The starting design is a 119-residue nanobody set against a stress-response A/B barrel domain-containing protein from Alphaproteobacteria. Its CDR2 lies along a helical surface, while CDR1 and CDR3 reach a neighbouring strand. All structures and binding outcomes here are computed, and none has been measured.

Target sequence: MHRHTVLFNLKEDANETQVIERLRELAALPTVVAMVLEENIVPISDNSPYKWCLIGDFNDTDAREAYEKHETHVDIIRTTFLPNISGFIMSDINF

Starting nanobody: QVQLQESGGGLVQAGGSLRLSCAASGITFRNNIMAWYRQTPGKQRERIAIIMRFGIEDYVDSVKGRFTISRDDAKNTMYLQMNSLIPEDTAVYYCNLITFPGGAEDSFWGRGTQVTVSS

Structure prediction before any mutation:
């Protein structure tokens, strides 16, 4: 099992509802076992600076790489994620 | 420890080209997302180019079509090819890892490389 985690913030001028709705479409991609996209319930602080959390589970690293290479993922990253985020951090683990 | 080192800056005439390099030690670029930033005096650093793990690139409008980001994971090196330079491109250029485990301030950013474009 592979877990891909992305914590991120949006730019102040981003249309948050529209961006989040577009990102939720990632859950339908072929290799996704499960996906969660939710607001962080910990108040924003130096210890927890990111508002949004996306977690995707995959069967293995190859499945996560296939998801990242998928044309829909590429499009969402280029048109929606990168233009609208102010920062993000990422974790990948196998378990 | 992760260390980033920019190189390739210098003085160039308007219309000229430069190629910047960012070498890393203590981390493997293959599993990470990389970006170039630039900073002029009195302003905050601006992300001008980003490259994802599988070749997705993006640029701010002011450099699109003139600058090209690339990576060579075998050499653990990222590049910024800068063509058609204009005086407004004069800045200190920094490379950065988007995913970074933390450390000393220098391990998050390189020391930067100065690019000066004369009119």
């Amino acid at each position: 099992m592979h877990r891909h985690t992305v914590l991120f913030n949006l730019k102040e001028d981003a249309n948050e509802t529209q961006v989040i709705e577009r990102l939720r479409e990632l859950a339908a991609l072929p290799t996704v076992v499960a996906m969660v996209l939710e607001e962080n319930i910990v108040p924003i602080s130096d210890n927890s600076p990111y508002k949004w959390c996306l977690i995707g589970d995959f069967n293995d690293t190859d499945a996560r790489e296939a998801y990242e290479k998928h044309e829909t993922h590429v499009d969402i990253i280029r048109t929606t994620f990168l233009p609208n985020i102010s920062g993000f951090i990422m974790s990948d683990i196998n378990f | 420890q992760v260390q980033l080192q920019e190189s390739g800056g210098g003085l160039v005439q308007a219309g000229g080209s430069l190629r910047l390099s960012c070498a890393a030690s203590g981390i493997t670029f293959r599993n990470n997302i990389m970006a170039w930033y630039r900073q002029t005096p009195g302003k905050q650093r601006e992300r001008i180019a980003i490259i994802m793990r599988f070749g997705i690139e993006d640029y701010v409008d002011s450099v699109k079509g003139r600058f090209t980001i690339s990576r060579d994971d075998a050499k653990n090196t990222m590049y910024l090819q800068m063509n058609s330079l204009i005086p407004e491109d004069t800045a200190v250029y920094y490379c950065n890892l988007i995913t970074f485990p933390g450390g000393a301030e220098d391990s998050f950013w390189g020391r930067g490389t100065q690019v000066t474009v004369s009119s």

Numbering is sequential along each chain, without an antibody scheme. The binder's Ile33, Ile50, Ile98 and Thr99 cover the target's strand residues Phe88 and Met90, and its Met52, Phe54, Ile56 and Asp58 spread from target Glu65 to Leu82. Binder Arg30 and Arg53 form salt bridges.

Each mutant is compared with the parent, the best design so far. Substituted residues are always the binder's, and the partners they touch are the target's.

## Mutant 1

Problem: Glu105 in CDR3 has no steady partner. What does reversing its charge with E105K do?

Solution: The mutant is predicted to bind worse, and the parent stays. No reliable pose emerges, so contacts cannot explain the result.

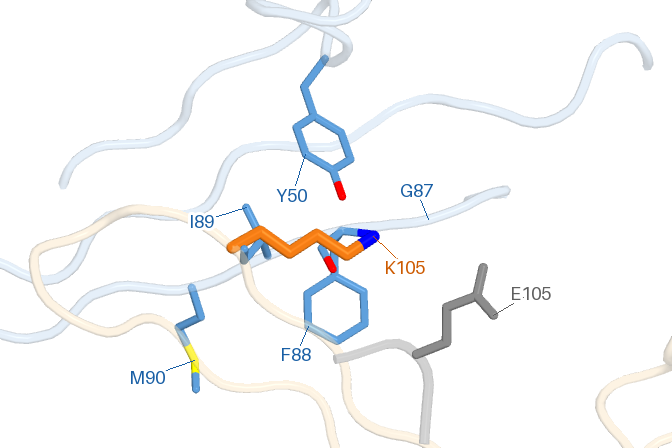
E105K is overlaid on the parent's pose near target Tyr50 and Ile89, with the old side chain gray, the new orange and the target blue. Only one of the repeated predictions is pictured each time, with dashes for its possible hydrogen bonds; the text goes by what most predictions agree on, which may be fewer bonds.

## Mutant 2

Problem: Ile33 rests on Phe88 and Met90, Glu57 has no steady partner, and Asp58 lies against Leu82. How do I33V, E57D and D58Y fare?

Solution: Predicted binding improves, making this the new parent. The pose shifts: Val33 keeps only Phe88, Asp57 forms a salt bridge with Arg78, and Tyr58 covers Leu82 and Pro83. A ring plausibly suits that nonpolar loop better than a carboxylate, though no substitution can be credited alone.

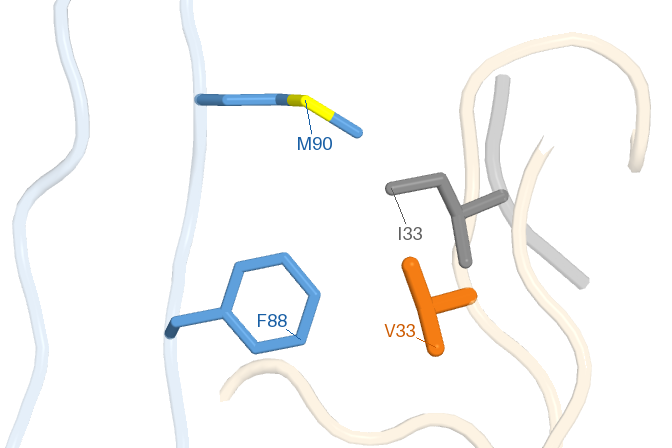
I33V is shown with target Phe88 and Met90.

## Mutant 3

Problem: Thr28 and Glu105 lack steady partners, while Ile98 meets Phe88 through both packing and a backbone hydrogen bond. What follows from T28S, I98E and E105K?

Solution: This mutant is predicted to bind better, and all three substitutions carry forward. Ser28 and Glu98 hold no steady contacts, but Lys105 lies against Ile89. Binder Met52 gains Phe88, and binder Phe100 gains Phe88 and Ile89, which may explain the improvement. E105K lost on its own earlier, so its effect may depend on context.

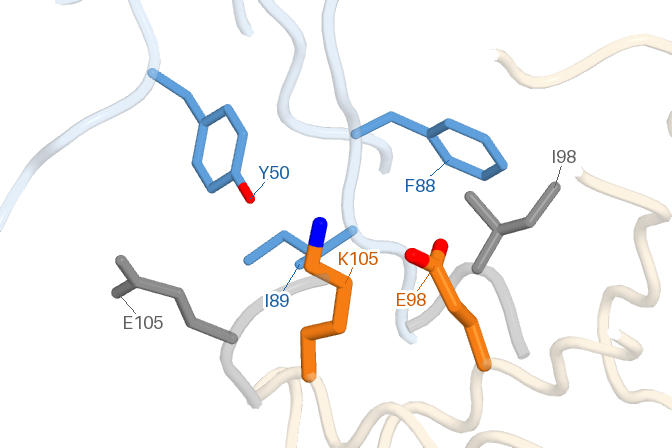
I98E and E105K appear near target Tyr50, Phe88 and Ile89, with the old binder overlaid on the new pose.

## Mutant 4

Problem: Met52 touches Leu82 and Phe88, and Lys105 touches Ile89. Arg53 pairs with Glu68 and Asp92 and rests on Met90, close to the like-charged Arg64. What do M52L, R53Q and K105W do?

Solution: The mutant is predicted to bind far worse and is dropped. Leu52 keeps only Leu82, Trp105 finds no steady partner, and Gln53 merely grazes Met90. Losing both salt bridges is a likely cost, since neutral glutamine cannot balance the acidic pair.

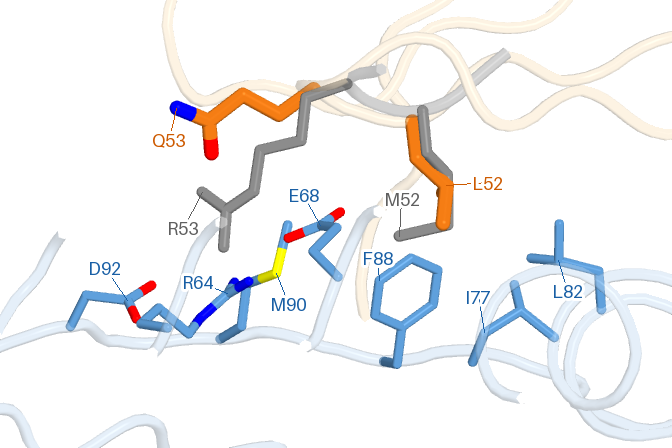
R53Q and M52L are shown with target Glu68, Leu82, Phe88, Met90 and Asp92.

## Mutant 5

Problem: Asn31 brushes Met90, Gly103 skims Ile89, Met90 and Ser91, and Lys105 rests on Ile89. How do N31V, G103P and K105Y compare?

Solution: Predicted binding falls sharply, so the parent stands. Val31 and Tyr105 lack steady partners, and Pro103 only grazes Ile89. In the shifted pose, binder Arg53 gains a salt bridge to Glu65 but leaves Met90. Proline may restrict a loop shape that glycine allows.

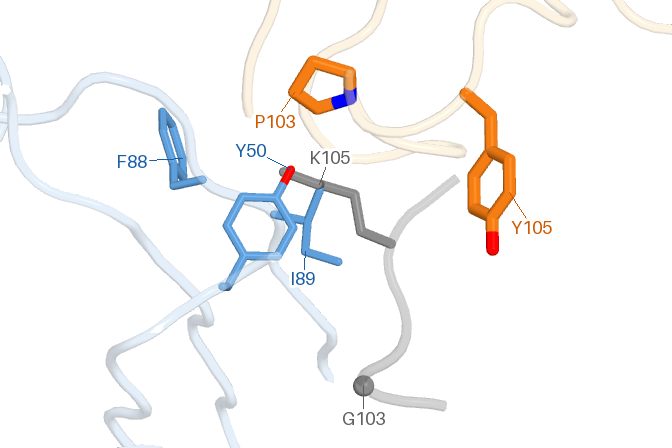
G103P and K105Y appear near target Tyr50, Phe88 and Ile89, with the old binder overlaid on the new pose.

## Mutant 6

Problem: Phe54 lies across Glu65, Glu68 and Lys69, Ile56 on Val74 and Ile77, and Tyr58 on Leu82 and Pro83. What happens with F54Y, I56K and Y58N?

Solution: The mutant is predicted to bind much worse, has no dependable pose and is discarded. Three packing residues become more polar together, and lysine seems a poor match for the Val74 and Ile77 patch.

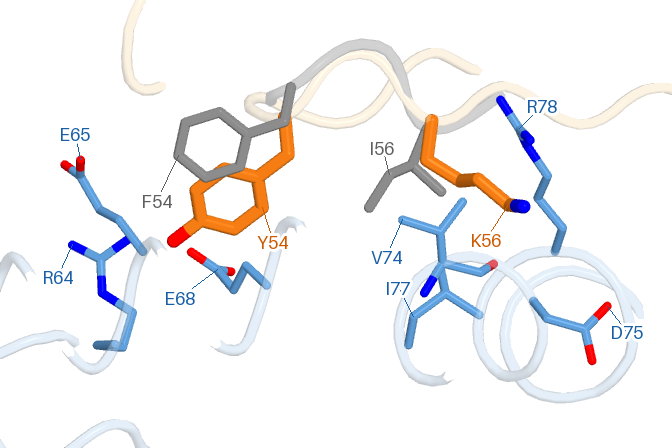
F54Y and I56K are overlaid on the parent's pose near target Glu65, Glu68, Val74 and Ile77.

## Mutant 7

Problem: Met52 contacts Leu82 and Phe88, Tyr58 covers Leu82 and Pro83, and Lys105 meets Ile89. What is the effect of M52L, Y58N and K105E?

Solution: Binding is predicted to be worse, and the parent remains. Asn58 keeps Leu82 and hydrogen-bonds to the Arg78 backbone, but the contacts with Pro83, Phe88 and Ile89 at these positions disappear. The new polar bonding apparently does not repay the lost packing.

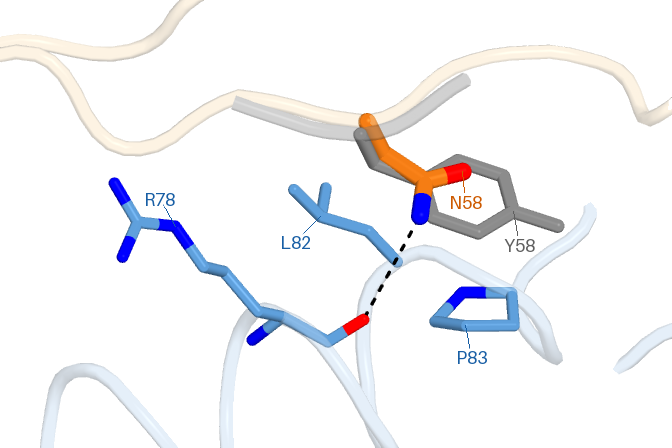
Y58N is shown with target Arg78, Leu82 and Pro83.

## Mutant 8

Problem: Val33 touches Phe88, Met34 has no steady partner, and Tyr58 covers Leu82 and Pro83. Where do V33I, M34L and Y58D lead?

Solution: This mutant is predicted to bind far worse and is set aside. Ile33 regains Met90, Leu34 makes no steady contact, and Asp58 loses Pro83. Trading a ring for a charge beside the nonpolar loop is a plausible cause.

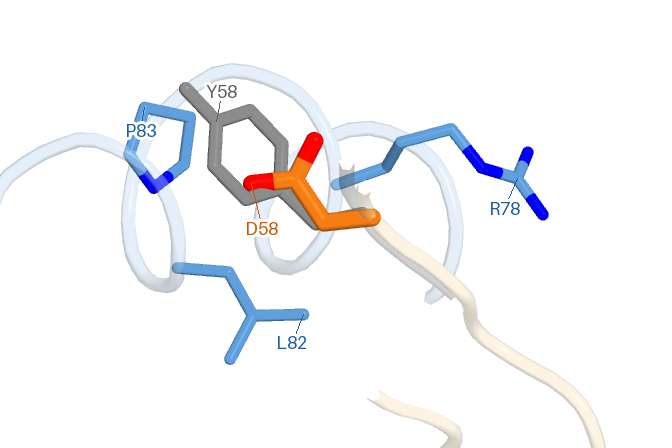
Y58D is shown with target Arg78, Leu82 and Pro83.

## Mutant 9

Problem: Phe54 spans Glu65, Glu68 and Lys69, Ile56 meets Val74 and Ile77, and Gly103 skims the strand. What do F54M, I56V and G103V change?

Solution: Predicted binding is about the same, so the parent is kept. Met54 holds Glu68 and Lys69, and Val56 adds Arg78. Val103 has no steady partner, and binder Phe100 loses its strand contacts. Continued nonpolar packing on the helices may offset that loss.

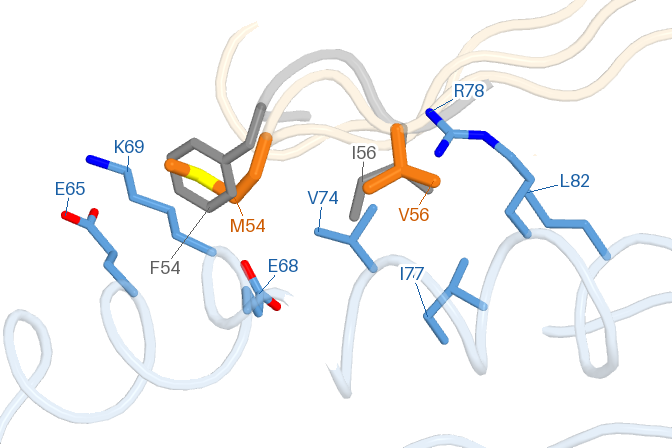
I56V and F54M are shown with target Glu65, Glu68, Lys69, Val74, Ile77 and Arg78.

## Mutant 10

Problem: Phe54 lies over Glu65, Glu68 and Lys69, Gly55 brushes Arg78, and Asp57 pairs with that arginine. How do F54G, G55E and D57V fare?

Solution: A large drop in binding is predicted, leaving the parent in place. The pose moves, Gly54 and Glu55 lack steady partners, and Val57 only grazes Arg78. Removing both a packing ring and a salt bridge probably loosens CDR2.

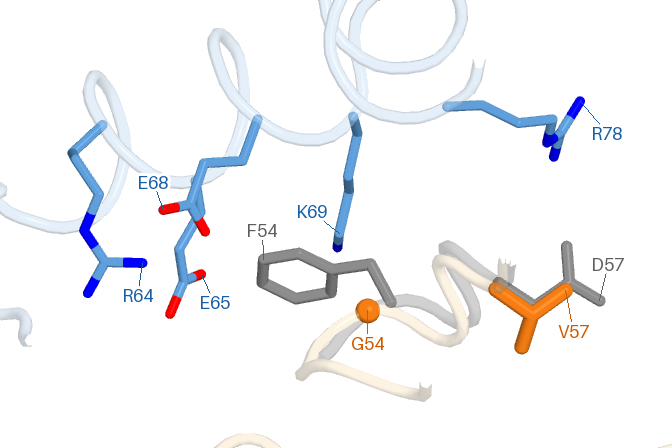
F54G and D57V are shown with target Glu65, Glu68, Lys69 and Arg78.

## Mutant 11

Problem: Asp57 pairs with Arg78, Gly103 skims the strand, and Lys105 touches Ile89. What results from D57E, G103N and K105M?

Solution: The mutant is predicted to bind much worse and is not kept. None of the new residues holds a steady contact. Glutamate retains the charge but loses the salt bridge, suggesting that length matters at 57, although the CDR3 substitutions may share the blame.

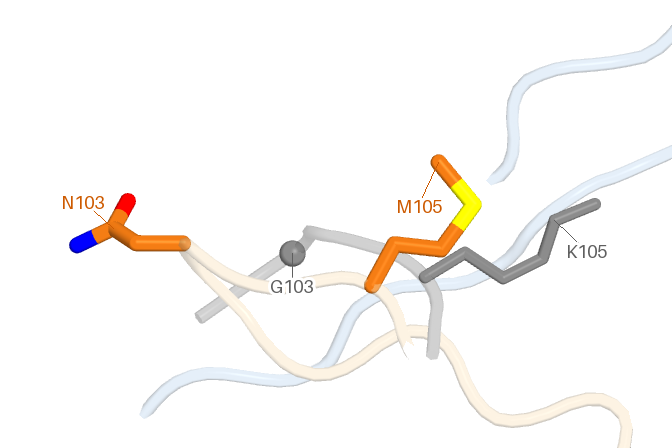
K105M and G103N appear with the old binder overlaid on the new pose and no target residue near enough to draw.

## Mutant 12

Problem: Asn31 and Gly103 lightly touch the strand, while Arg53 pairs with Glu68 and Asp92 and rests on Met90. What do N31T, R53Y and G103R do?

Solution: Predicted binding is far worse, with no trustworthy pose, and the parent stays. Tyrosine cannot form salt bridges with the acidic pair, and arginine at 103 may crowd the strand.

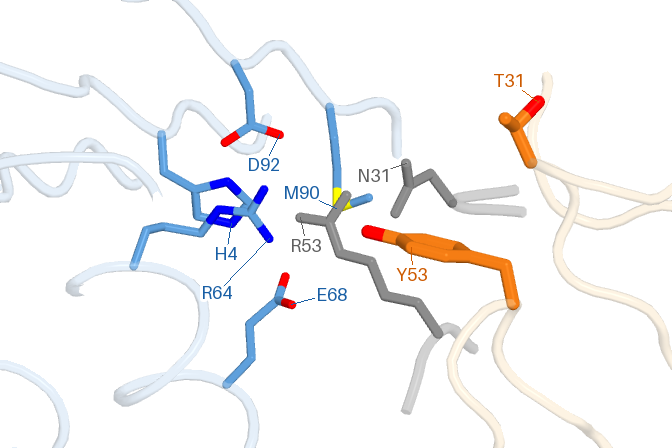
R53Y and N31T are shown with target Arg64, Glu68, Met90 and Asp92.

## Mutant 13

Problem: Arg30 by now has no steady partner, Met52 touches Leu82 and Phe88, and Gly55 brushes Arg78. How do R30K, M52L and G55D compare?

Solution: The mutant is predicted to bind better and becomes the parent. Lys30 remains unpaired, Leu52 keeps only Leu82, and Asp55 just grazes Arg78. These contacts do not explain the gain, though a negative charge near Arg78 could help. M52L also appeared in losing mutants, so it need not have caused those losses.

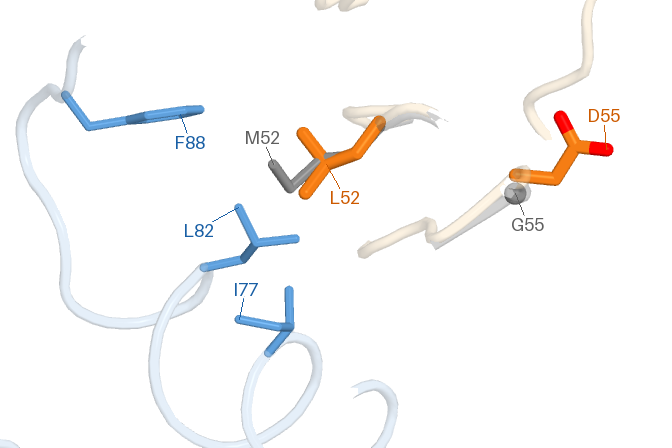
M52L and G55D are shown with target Ile77, Leu82 and Phe88.

## Mutant 14

Problem: Phe54 spans Glu65, Glu68 and Lys69, Ile56 meets Val74 and Ile77, and Gly103 skims the strand. What follows from F54H, I56V and G103A?

Solution: Binding is predicted to be much worse, so none carries forward. His54 loses Glu68, Val56 loses Ile77, and Ala103 has no steady partner. Binder Phe100 and Lys105 also slip off Ile89. Since I56V was tolerated alongside Met54, the more polar histidine is a suspect.

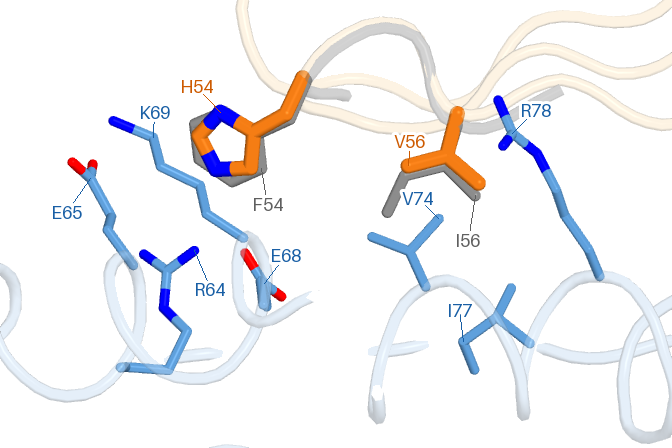
F54H and I56V are shown with target Glu65, Glu68, Lys69, Val74 and Ile77.

## Mutant 15

Problem: Met34 and Asp106 lack steady partners, and Ala104 brushes Ile89. What is the effect of M34L, A104R and D106R?

Solution: Predicted binding is essentially unchanged, and the parent remains. None of the new residues holds a steady contact, so the arginines probably face solvent.

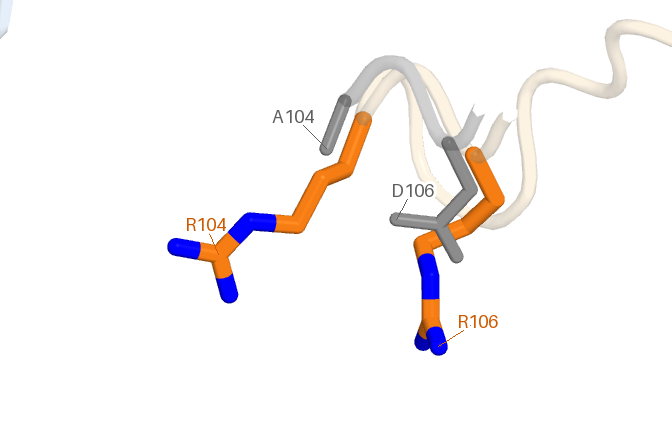
A104R and D106R are shown, with no target residue near enough to draw.

## Mutant 16

Problem: Phe54 lies on Glu65, Glu68 and Lys69, Tyr58 on Leu82 and Pro83, and Phe100 on Phe88, Ile89 and Met90. What happens with F54G, Y58P and F100I?

Solution: This mutant is predicted to bind far worse and is dropped. No reliable pose is found, plausibly because three aromatic packing surfaces vanish at once.

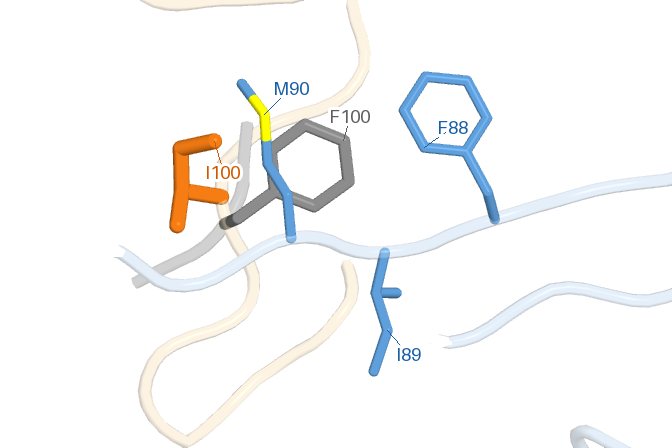
F100I is overlaid on the parent's pose near target Phe88, Ile89 and Met90.

## Mutant 17

Problem: Met34 in CDR1 has no steady partner. What does M34L do alone?

Solution: The mutant is predicted to bind better and takes over as parent. Leu34 makes no steady contact either, and binder Arg47 loses a hydrogen bond to the target's Leu82 backbone, so contacts do not explain the gain. This position usually points into a nanobody's core, where leucine might steady the loops. Accompanying substitutions may have masked the benefit earlier.

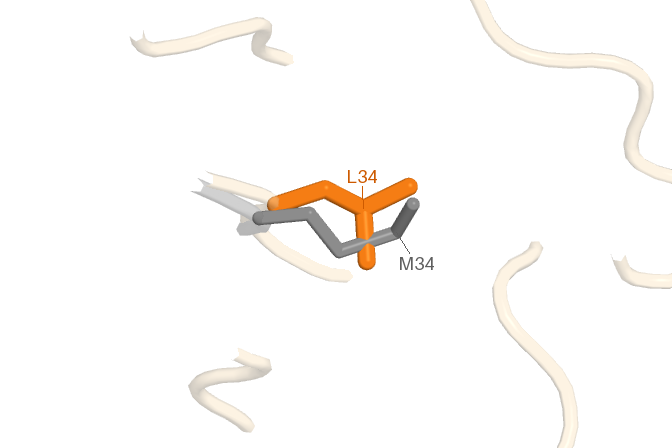
M34L is shown, with no target residue near enough to draw.

## Mutant 18

Problem: Asp55 grazes Arg78, Tyr58 covers Leu82 and Pro83, and Phe100 spans Phe88, Ile89 and Met90. How do D55E, Y58G and F100W fare?

Solution: Predicted binding drops steeply, and the parent stands. Glu55 still grazes Arg78, Gly58 hardly reaches Leu82, and Trp100 keeps only Ile89. Glycine removes the loop packing, and tryptophan may fit the strand poorly.

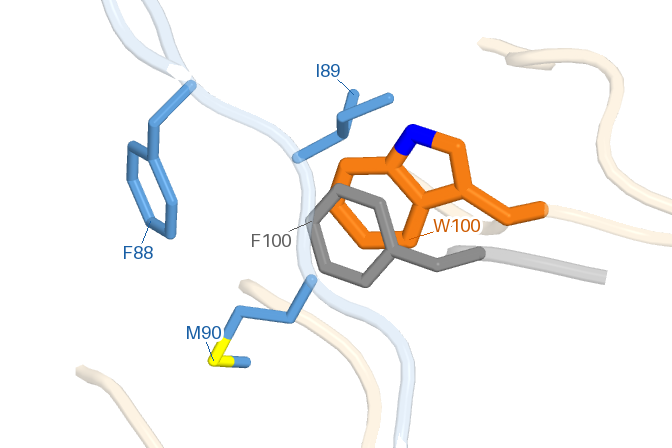
F100W is shown with target Phe88, Ile89 and Met90.

## What this target wants

The best design is mutant 17, predicted to bind far better than the start, with a confidently modelled interface. It carries T28S, R30K, I33V, M34L, M52L, G55D, E57D, D58Y, I98E and E105K.

Final nanobody: QVQLQESGGGLVQAGGSLRLSCAASGISFKNNVLAWYRQTPGKQRERIAIILRFDIDYYVDSVKGRFTISRDDAKNTMYLQMNSLIPEDTAVYYCNLETFPGGAKDSFWGRGTQVTVSS

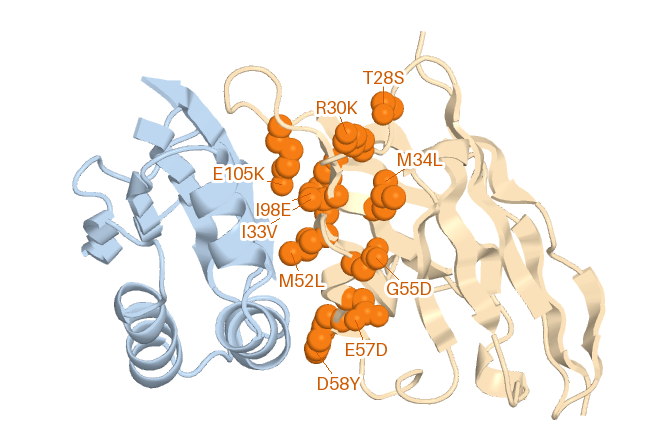
The final complex shows the target in pale blue, the binder in pale orange and the changed side chains as orange spheres.

The predictions favor nonpolar packing led by CDR2: phenylalanine, or perhaps methionine, at binder position 54 against target Glu68 and Lys69, an aliphatic residue at 56 on Val74 and Ile77, and tyrosine at 58 over Leu82 and Pro83. Binder Ile50 and Leu52 also meet Leu82, while Val33, Phe100 and Lys105 cover the strand from Phe88 to Met90. The favored charges are binder Arg53 for target Glu68 and Asp92, and the short Asp57 for Arg78. Away from the interface, leucine is preferred at 34.

The predictions disfavor removing those salt bridges, placing glycine at 54, or putting small or acidic residues at 58. Replacing Gly103 or Lys105 never accompanies a gain. Because most substitutions came in groups, these preferences are largely inferences.